Editing a minibinder against a Helicobacter protein

The target is a dihydroneopterin aldolase/epimerase domain-containing protein from Helicobacter.

Target sequence: MEYVIFLEDWILEVVIGILPFEREKRQKIKLEGEFCYFKNQGESFLDYRELREFFKEAFLNEFGLLEEALEYFSKEIPKRFSQIQSYKITITKLEIFEDCKVAMQISHKIC

Starting minibinder: MSEFKRRMAEARPIFDAVKARIRTLDPLLPPGVTMTIGPILLPDALIVWVYLYDARTGRQELAMRRPIDPNSADSAYAEARRAIRRFLQ

Predicted starting complex, target first:
Amino acid sequence: MEYVIFLEDWILEVVIGILPFEREKRQKIKLEGEFCYFKNQGESFLDYRELREFFKEAFLNEFGLLEEALEYFSKEIPKRFSQIQSYKITITKLEIFEDCKVAMQISHKIC
Amino acid sequence: MSEFKRRMAEARPIFDAVKARIRTLDPLLPPGVTMTIGPILLPDALIVWVYLYDARTGRQELAMRRPIDPNSADSAYAEARRAIRRFLQ
Repeated sequence: MEYVIFLEDWILEVVIGILPFEREKRQKIKLEGEFCYFKNQGESFLDYRELREFFKEAFLNEFGLLEEALEYFSKEIPKRFSQIQSYKITITKLEIFEDCKVAMQISHKIC
Repeated sequence: MSEFKRRMAEARPIFDAVKARIRTLDPLLPPGVTMTIGPILLPDALIVWVYLYDARTGRQELAMRRPIDPNSADSAYAEARRAIRRFLQ
């Protein structure tokens, strides 16, 4: 059976960006994701708490560009979560401009 | 403490030493040019990245992205110095 986990409206305070003030001050981002996986009867569900911990741990890195964070996820998710077949992840910088928000998204099929 | 948090705590002094060595290049940066430096901890490597940004032109460049260890400060410095020189040409 095919399942999808959604992470929605998750606000995190992280170090991200290449400008000097971004290295010294955490900024709010929104993390959203869709994670598709298969589960046969008798197999374990994918634990969404492990997904949350993965992203919390990943942001202990001080990424530069949004693309670098997303590329990190694309390399590490297949290693950590063998059940995941595909995903879509969106990071939105909420505070970079007073009058707009900037988001970047990656979509990937693993199998 | 998770294994990743433990590894990051162990990596931080190594990164800080490399960063401090690279920061001694700051006098080479003309007004409006900034250099930013950060770590990425992979399962099998500690990575340093360095970006250069020129506010007057909007030009930005990934100057360096490489693995580091406790002995990397001088080689990372030399690599960053070369990248700064190329960026300013």

Every structure and binding outcome described here was predicted by computer, and none was measured in an experiment.

The first mutant, Q89S, shortened the polar side chain at the binder's C-terminus. Q89 had no assignable contacts, because the starting design, which served as the first reference, could not be placed reliably on the target. The edit was predicted to be harmless. The placement stayed uncertain, and the reference was kept.

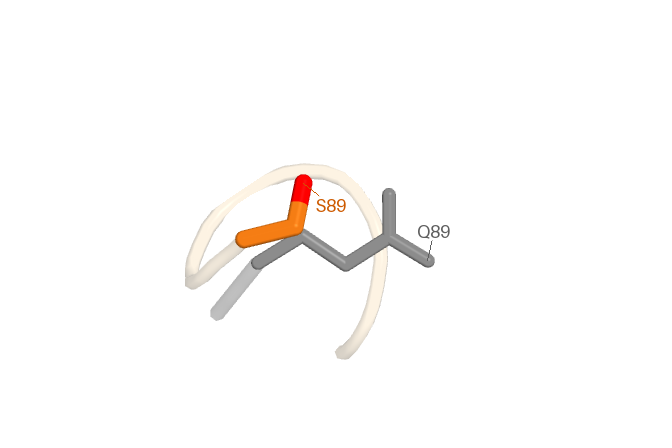
Q89S, with the old side chain in gray and the new one in orange; target residues, blue in the close-ups, are too distant to appear here. Throughout, dashed lines are the polar contacts of just the one model drawn; a bond that most other predictions lack is treated as absent in the text.

I40T put a smaller, more polar residue in the binder's first strand, where the isoleucine had no known partner. Predicted binding was about the same. With no dependable complex for either version, there were no contacts to compare, and the edit was dropped.

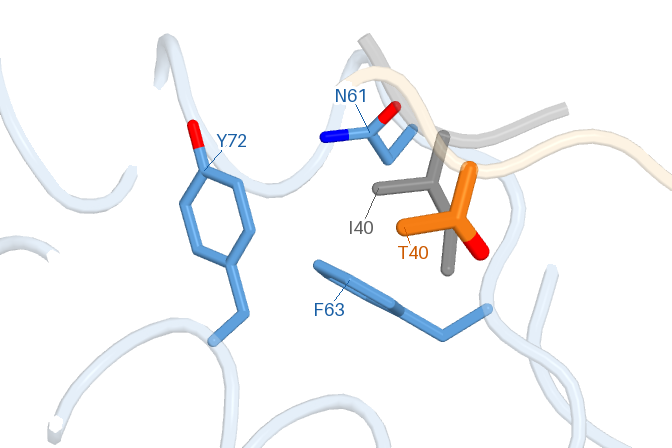
I40T beside target residues N61, F63 and Y72.

In the second strand, Y51V exchanged a tyrosine, its contacts likewise undefined, for a small branched hydrophobe. This was expected to leave affinity roughly unchanged. The binder still lacked a clear position, so the tyrosine stayed.

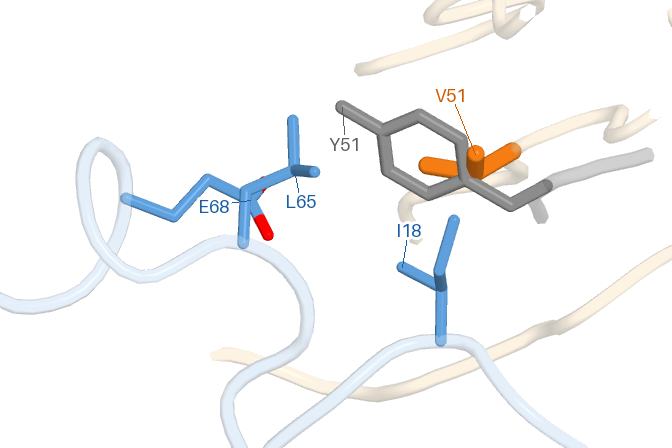
Y51V with target residues I18, L65 and E68.

M8Y introduced an aromatic ring into the first helix, replacing a methionine with no established contacts. The mutant was predicted to bind no better and no worse. The added bulk did not settle the binder on the target and was not retained.

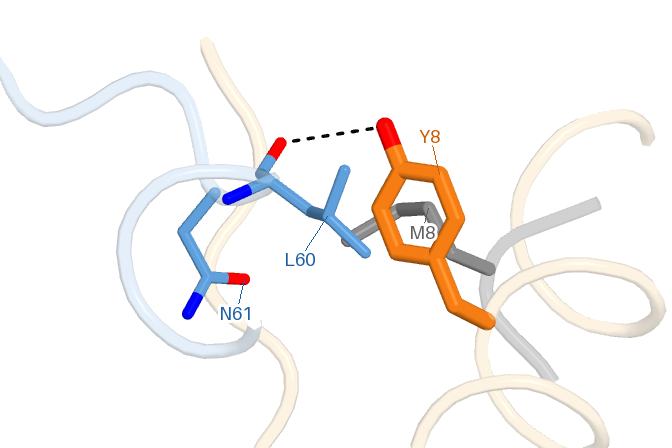
M8Y near target residues L60 and N61.

Y53L turned another second-strand tyrosine, also without assigned partners, into leucine. The swap was predicted to be neutral. How the two proteins met remained unresolved, and the starting design continued as the reference.

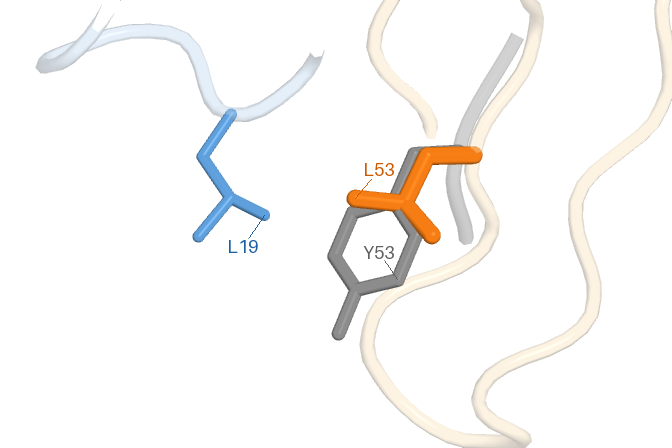
Y53L next to target residue L19.

T34F replaced a small polar residue of the first strand, whose contacts were unknown, with a large hydrophobic one. This mutant was predicted to bind better. The binder now took up a well-defined position, with F34 resting against target P20. Aromatic rings pack well on proline, and this pairing may have supplied an anchor that threonine could not. T34F became the reference.

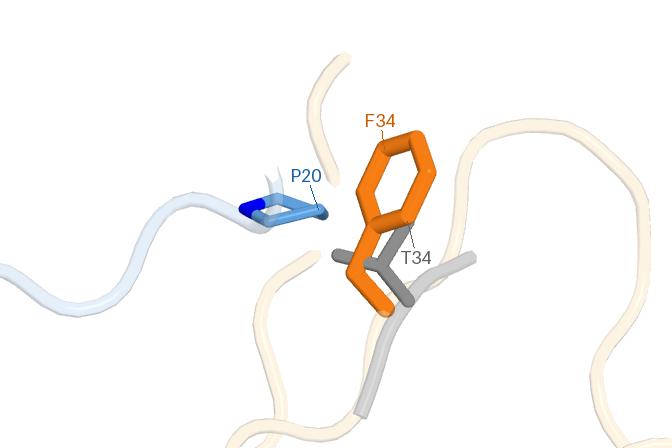
T34F and target residue P20.

I40Q placed an amide in the first strand, where the reference's isoleucine lay against target N61, F63 and Y72. The edit was expected to reduce affinity. The binder lost its reliable placement, probably because a flexible polar side chain was a poor substitute for a hydrophobe beside two aromatic rings. The earlier I40T had presumably looked neutral because there was no settled interface to disrupt. Isoleucine was kept.

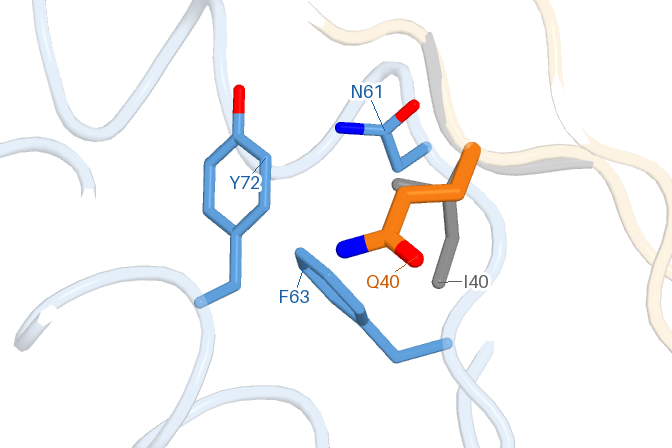
I40Q among target residues N61, F63 and Y72.

F4R put a positive charge in the first helix, in place of a ring that touched target E57 and L60. Binding was predicted to be far worse, and the edit was rejected. No trustworthy arrangement of the complex remained. Although arginine could in principle pair with target E57, the result suggests that covering the leucine and the glutamate's carbon stem mattered more.

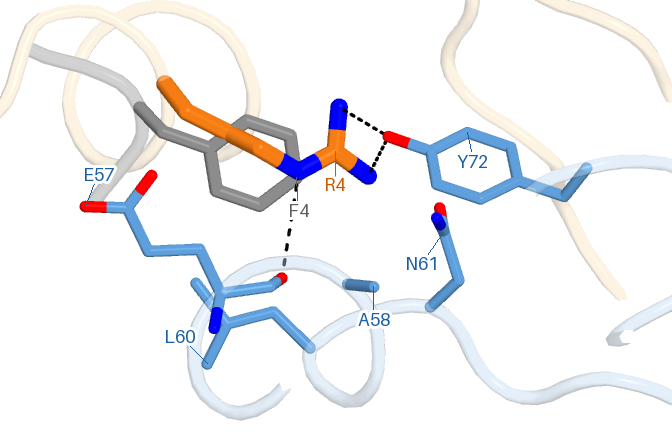
F4R with target residues E57, A58, L60, N61 and Y72.

Y51R put a positive charge in the second strand, where the tyrosine contacted target I18, L65 and E68 and hydrogen-bonded to the last of these. The edit was expected to enhance affinity greatly. R51 preserved the packing against I18 and L65 and formed a salt bridge with E68, so its long stem and charged tip apparently suited both parts of this patch. Elsewhere, binder K5 gained a salt bridge to target E53 and binder R12 a hydrogen bond to the backbone of target L60, while binder T36 lost its bond to the backbone of target I18. The reference became T34F/Y51R.

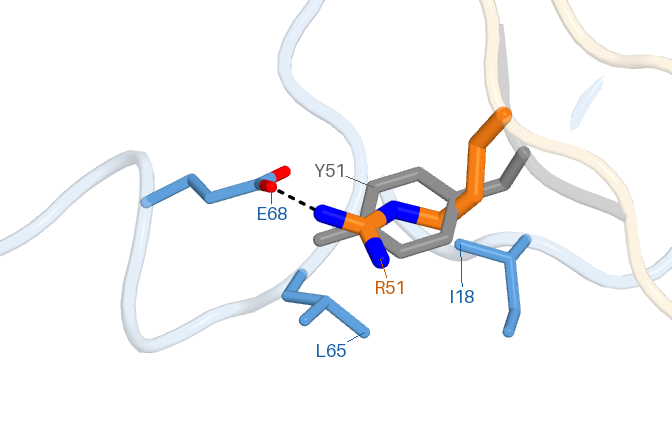
Y51R beside target residues I18, L65 and E68.

R51E reversed the charge of the arginine that now paired with target E68 and lay along I18 and L65. This was predicted to be very harmful. The binder could no longer be positioned with confidence, most likely because repulsion from E68 had replaced attraction. Arginine stayed.

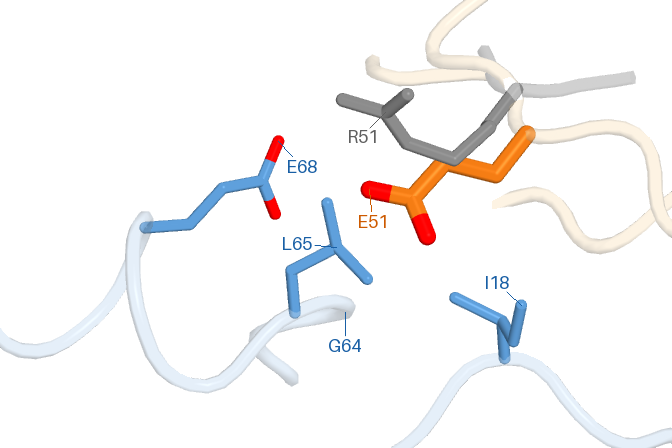
R51E near target residues I18, G64, L65 and E68.

T36A trimmed a first-strand threonine that sat against target I18 and R23. The mutant was predicted to bind far better. Alanine touched the same two residues, and the backbone of binder I37 gained a hydrogen bond to target R23. The threonine had already lost its own hydrogen bond to the target, so removing its bulk and hydroxyl may have let the strand fit more closely at little cost. T34F/T36A/Y51R took over as the reference.

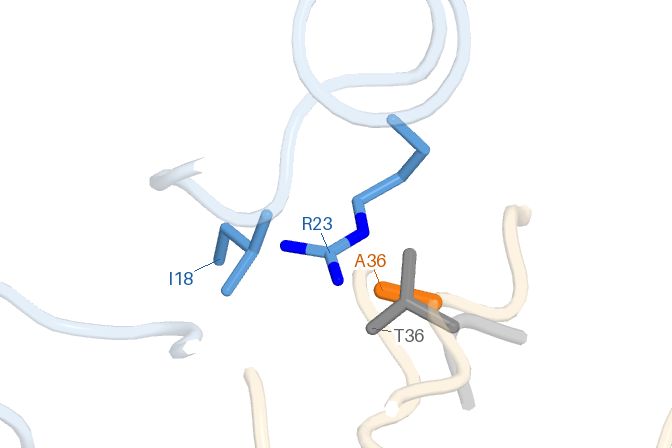
T36A with target residues I18 and R23.

R51Q substituted a neutral amide for the arginine that contacted target I18, L65 and E68. It was expected to reduce affinity and was discarded. Glutamine touched only I18, and the salt bridge between binder K5 and target E53 disappeared along with the one to E68. Set beside the tyrosine and glutamate versions, this suggests that position 51 benefited from both reach and positive charge.

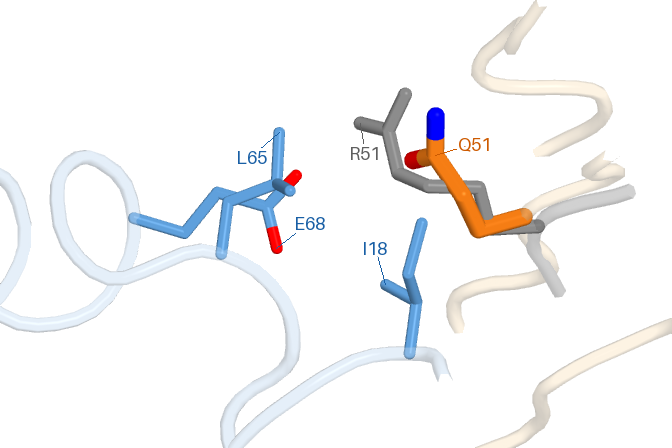
R51Q alongside target residues I18, L65 and E68.

Y53F removed the hydroxyl from a second-strand ring lying against target I18 and L19. The loss was predicted to be harmless. Phenylalanine made the same contacts, implying that the ring did the packing and the hydroxyl added little. The reference did not change.

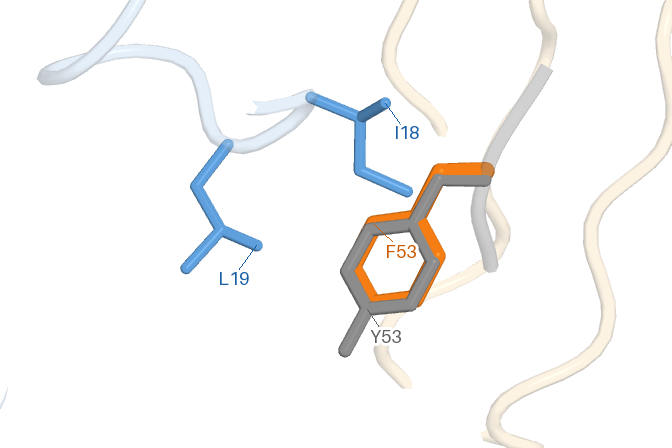
Y53F beside target residues I18 and L19.

I37D exchanged a hydrophobe for an acid at a first-strand position that met target R23 through a backbone hydrogen bond. Expected affinity stayed about level. Aspartate kept that bond, and the drastic change in chemistry was probably tolerated because the contact belonged to the main chain. The edit was not carried forward.

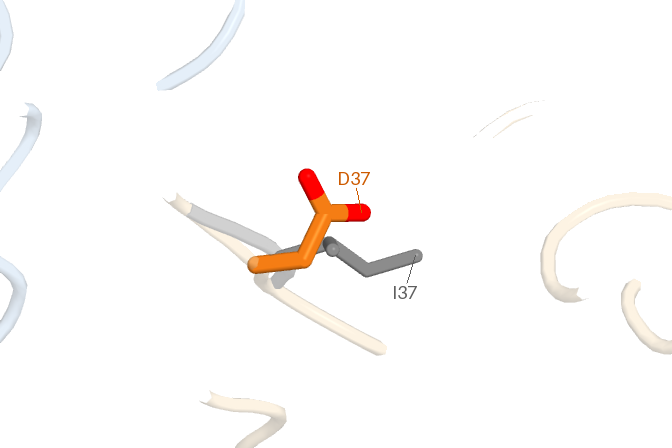
I37D, with no target residue near enough to be drawn.

P39H replaced a first-strand proline that leaned on target E62 and shared a backbone-to-backbone hydrogen bond with it. The mutant was predicted to bind about as well as the reference. Histidine retained both interactions, touched target N61 and hydrogen-bonded to the backbone of target L60, while binder K19 gained a salt bridge to E62. However, binder R12 lost its links to target L60 and E62, and binder I40 lost contact with N61. The gains and losses seemingly cancelled, and proline stayed.

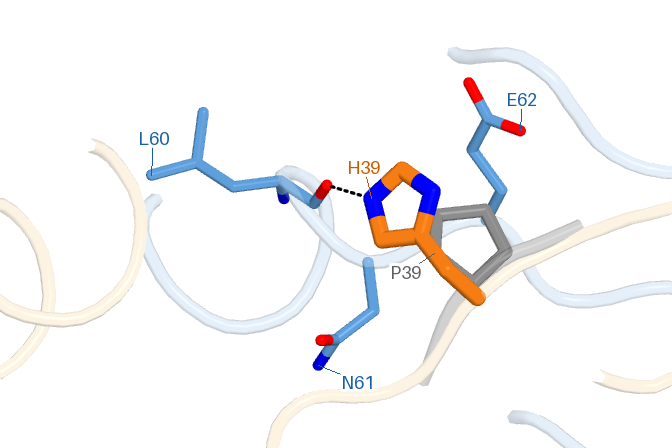
P39H with target residues L60, N61 and E62.

L42P put a proline into the first strand, where leucine rested against target Y72. The edit was predicted to be harmful and was left out. Proline only grazed target Y72 and E76, binder R12 lost its hydrogen bond to the backbone of target L60, and binder R65 came close to the similarly charged target K75. Poorer packing was a likely cause, perhaps compounded by proline's constraint on the strand backbone.

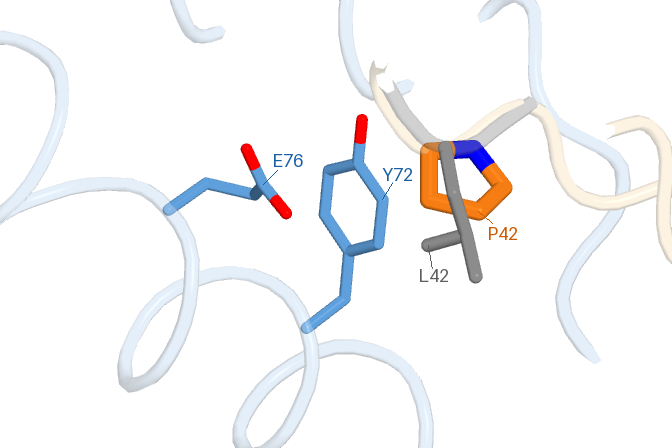
L42P near target residues Y72 and E76.

The best design overall was T34F/T36A/Y51R, which was predicted to bind far better than the starting minibinder and had a confidently modelled interface.

Final sequence: MSEFKRRMAEARPIFDAVKARIRTLDPLLPPGVFMAIGPILLPDALIVWVRLYDARTGRQELAMRRPIDPNSADSAYAEARRAIRRFLQ

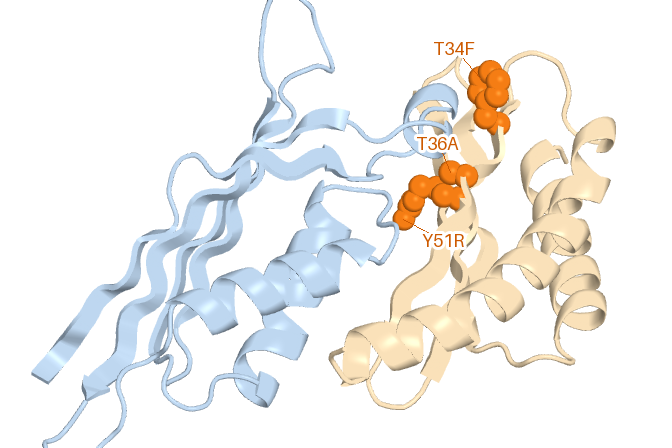
The whole final complex, with the target in pale blue, the binder in pale orange and the side chains changed by T34F/T36A/Y51R as orange spheres.

For this target, the predictions favor a binder whose strands cover exposed hydrophobic residues while matching the charges beside them. That means a large hydrophobe such as phenylalanine at binder position 34 for target P20, a small residue at 36 against target I18 and R23, and a long, positive side chain at 51 that crosses target I18 and L65 to reach E68. They also favor hydrophobic side chains at binder positions 40 and 42 around target Y72, and at 4 against target E57 and L60. Either tyrosine or phenylalanine serves at 53, and positions 37 and 39, which hydrogen-bond through the backbone, each tolerated a very different side chain.

Other modelled contacts include binder W49 against target R23, F63 and G64, and the salt bridges from binder K5 and R12 to target E53 and E62, though no edit tested those binder residues directly. The predictions argue against an acid or a neutral amide at binder position 51, arginine at 4, glutamine at 40 and proline at 42.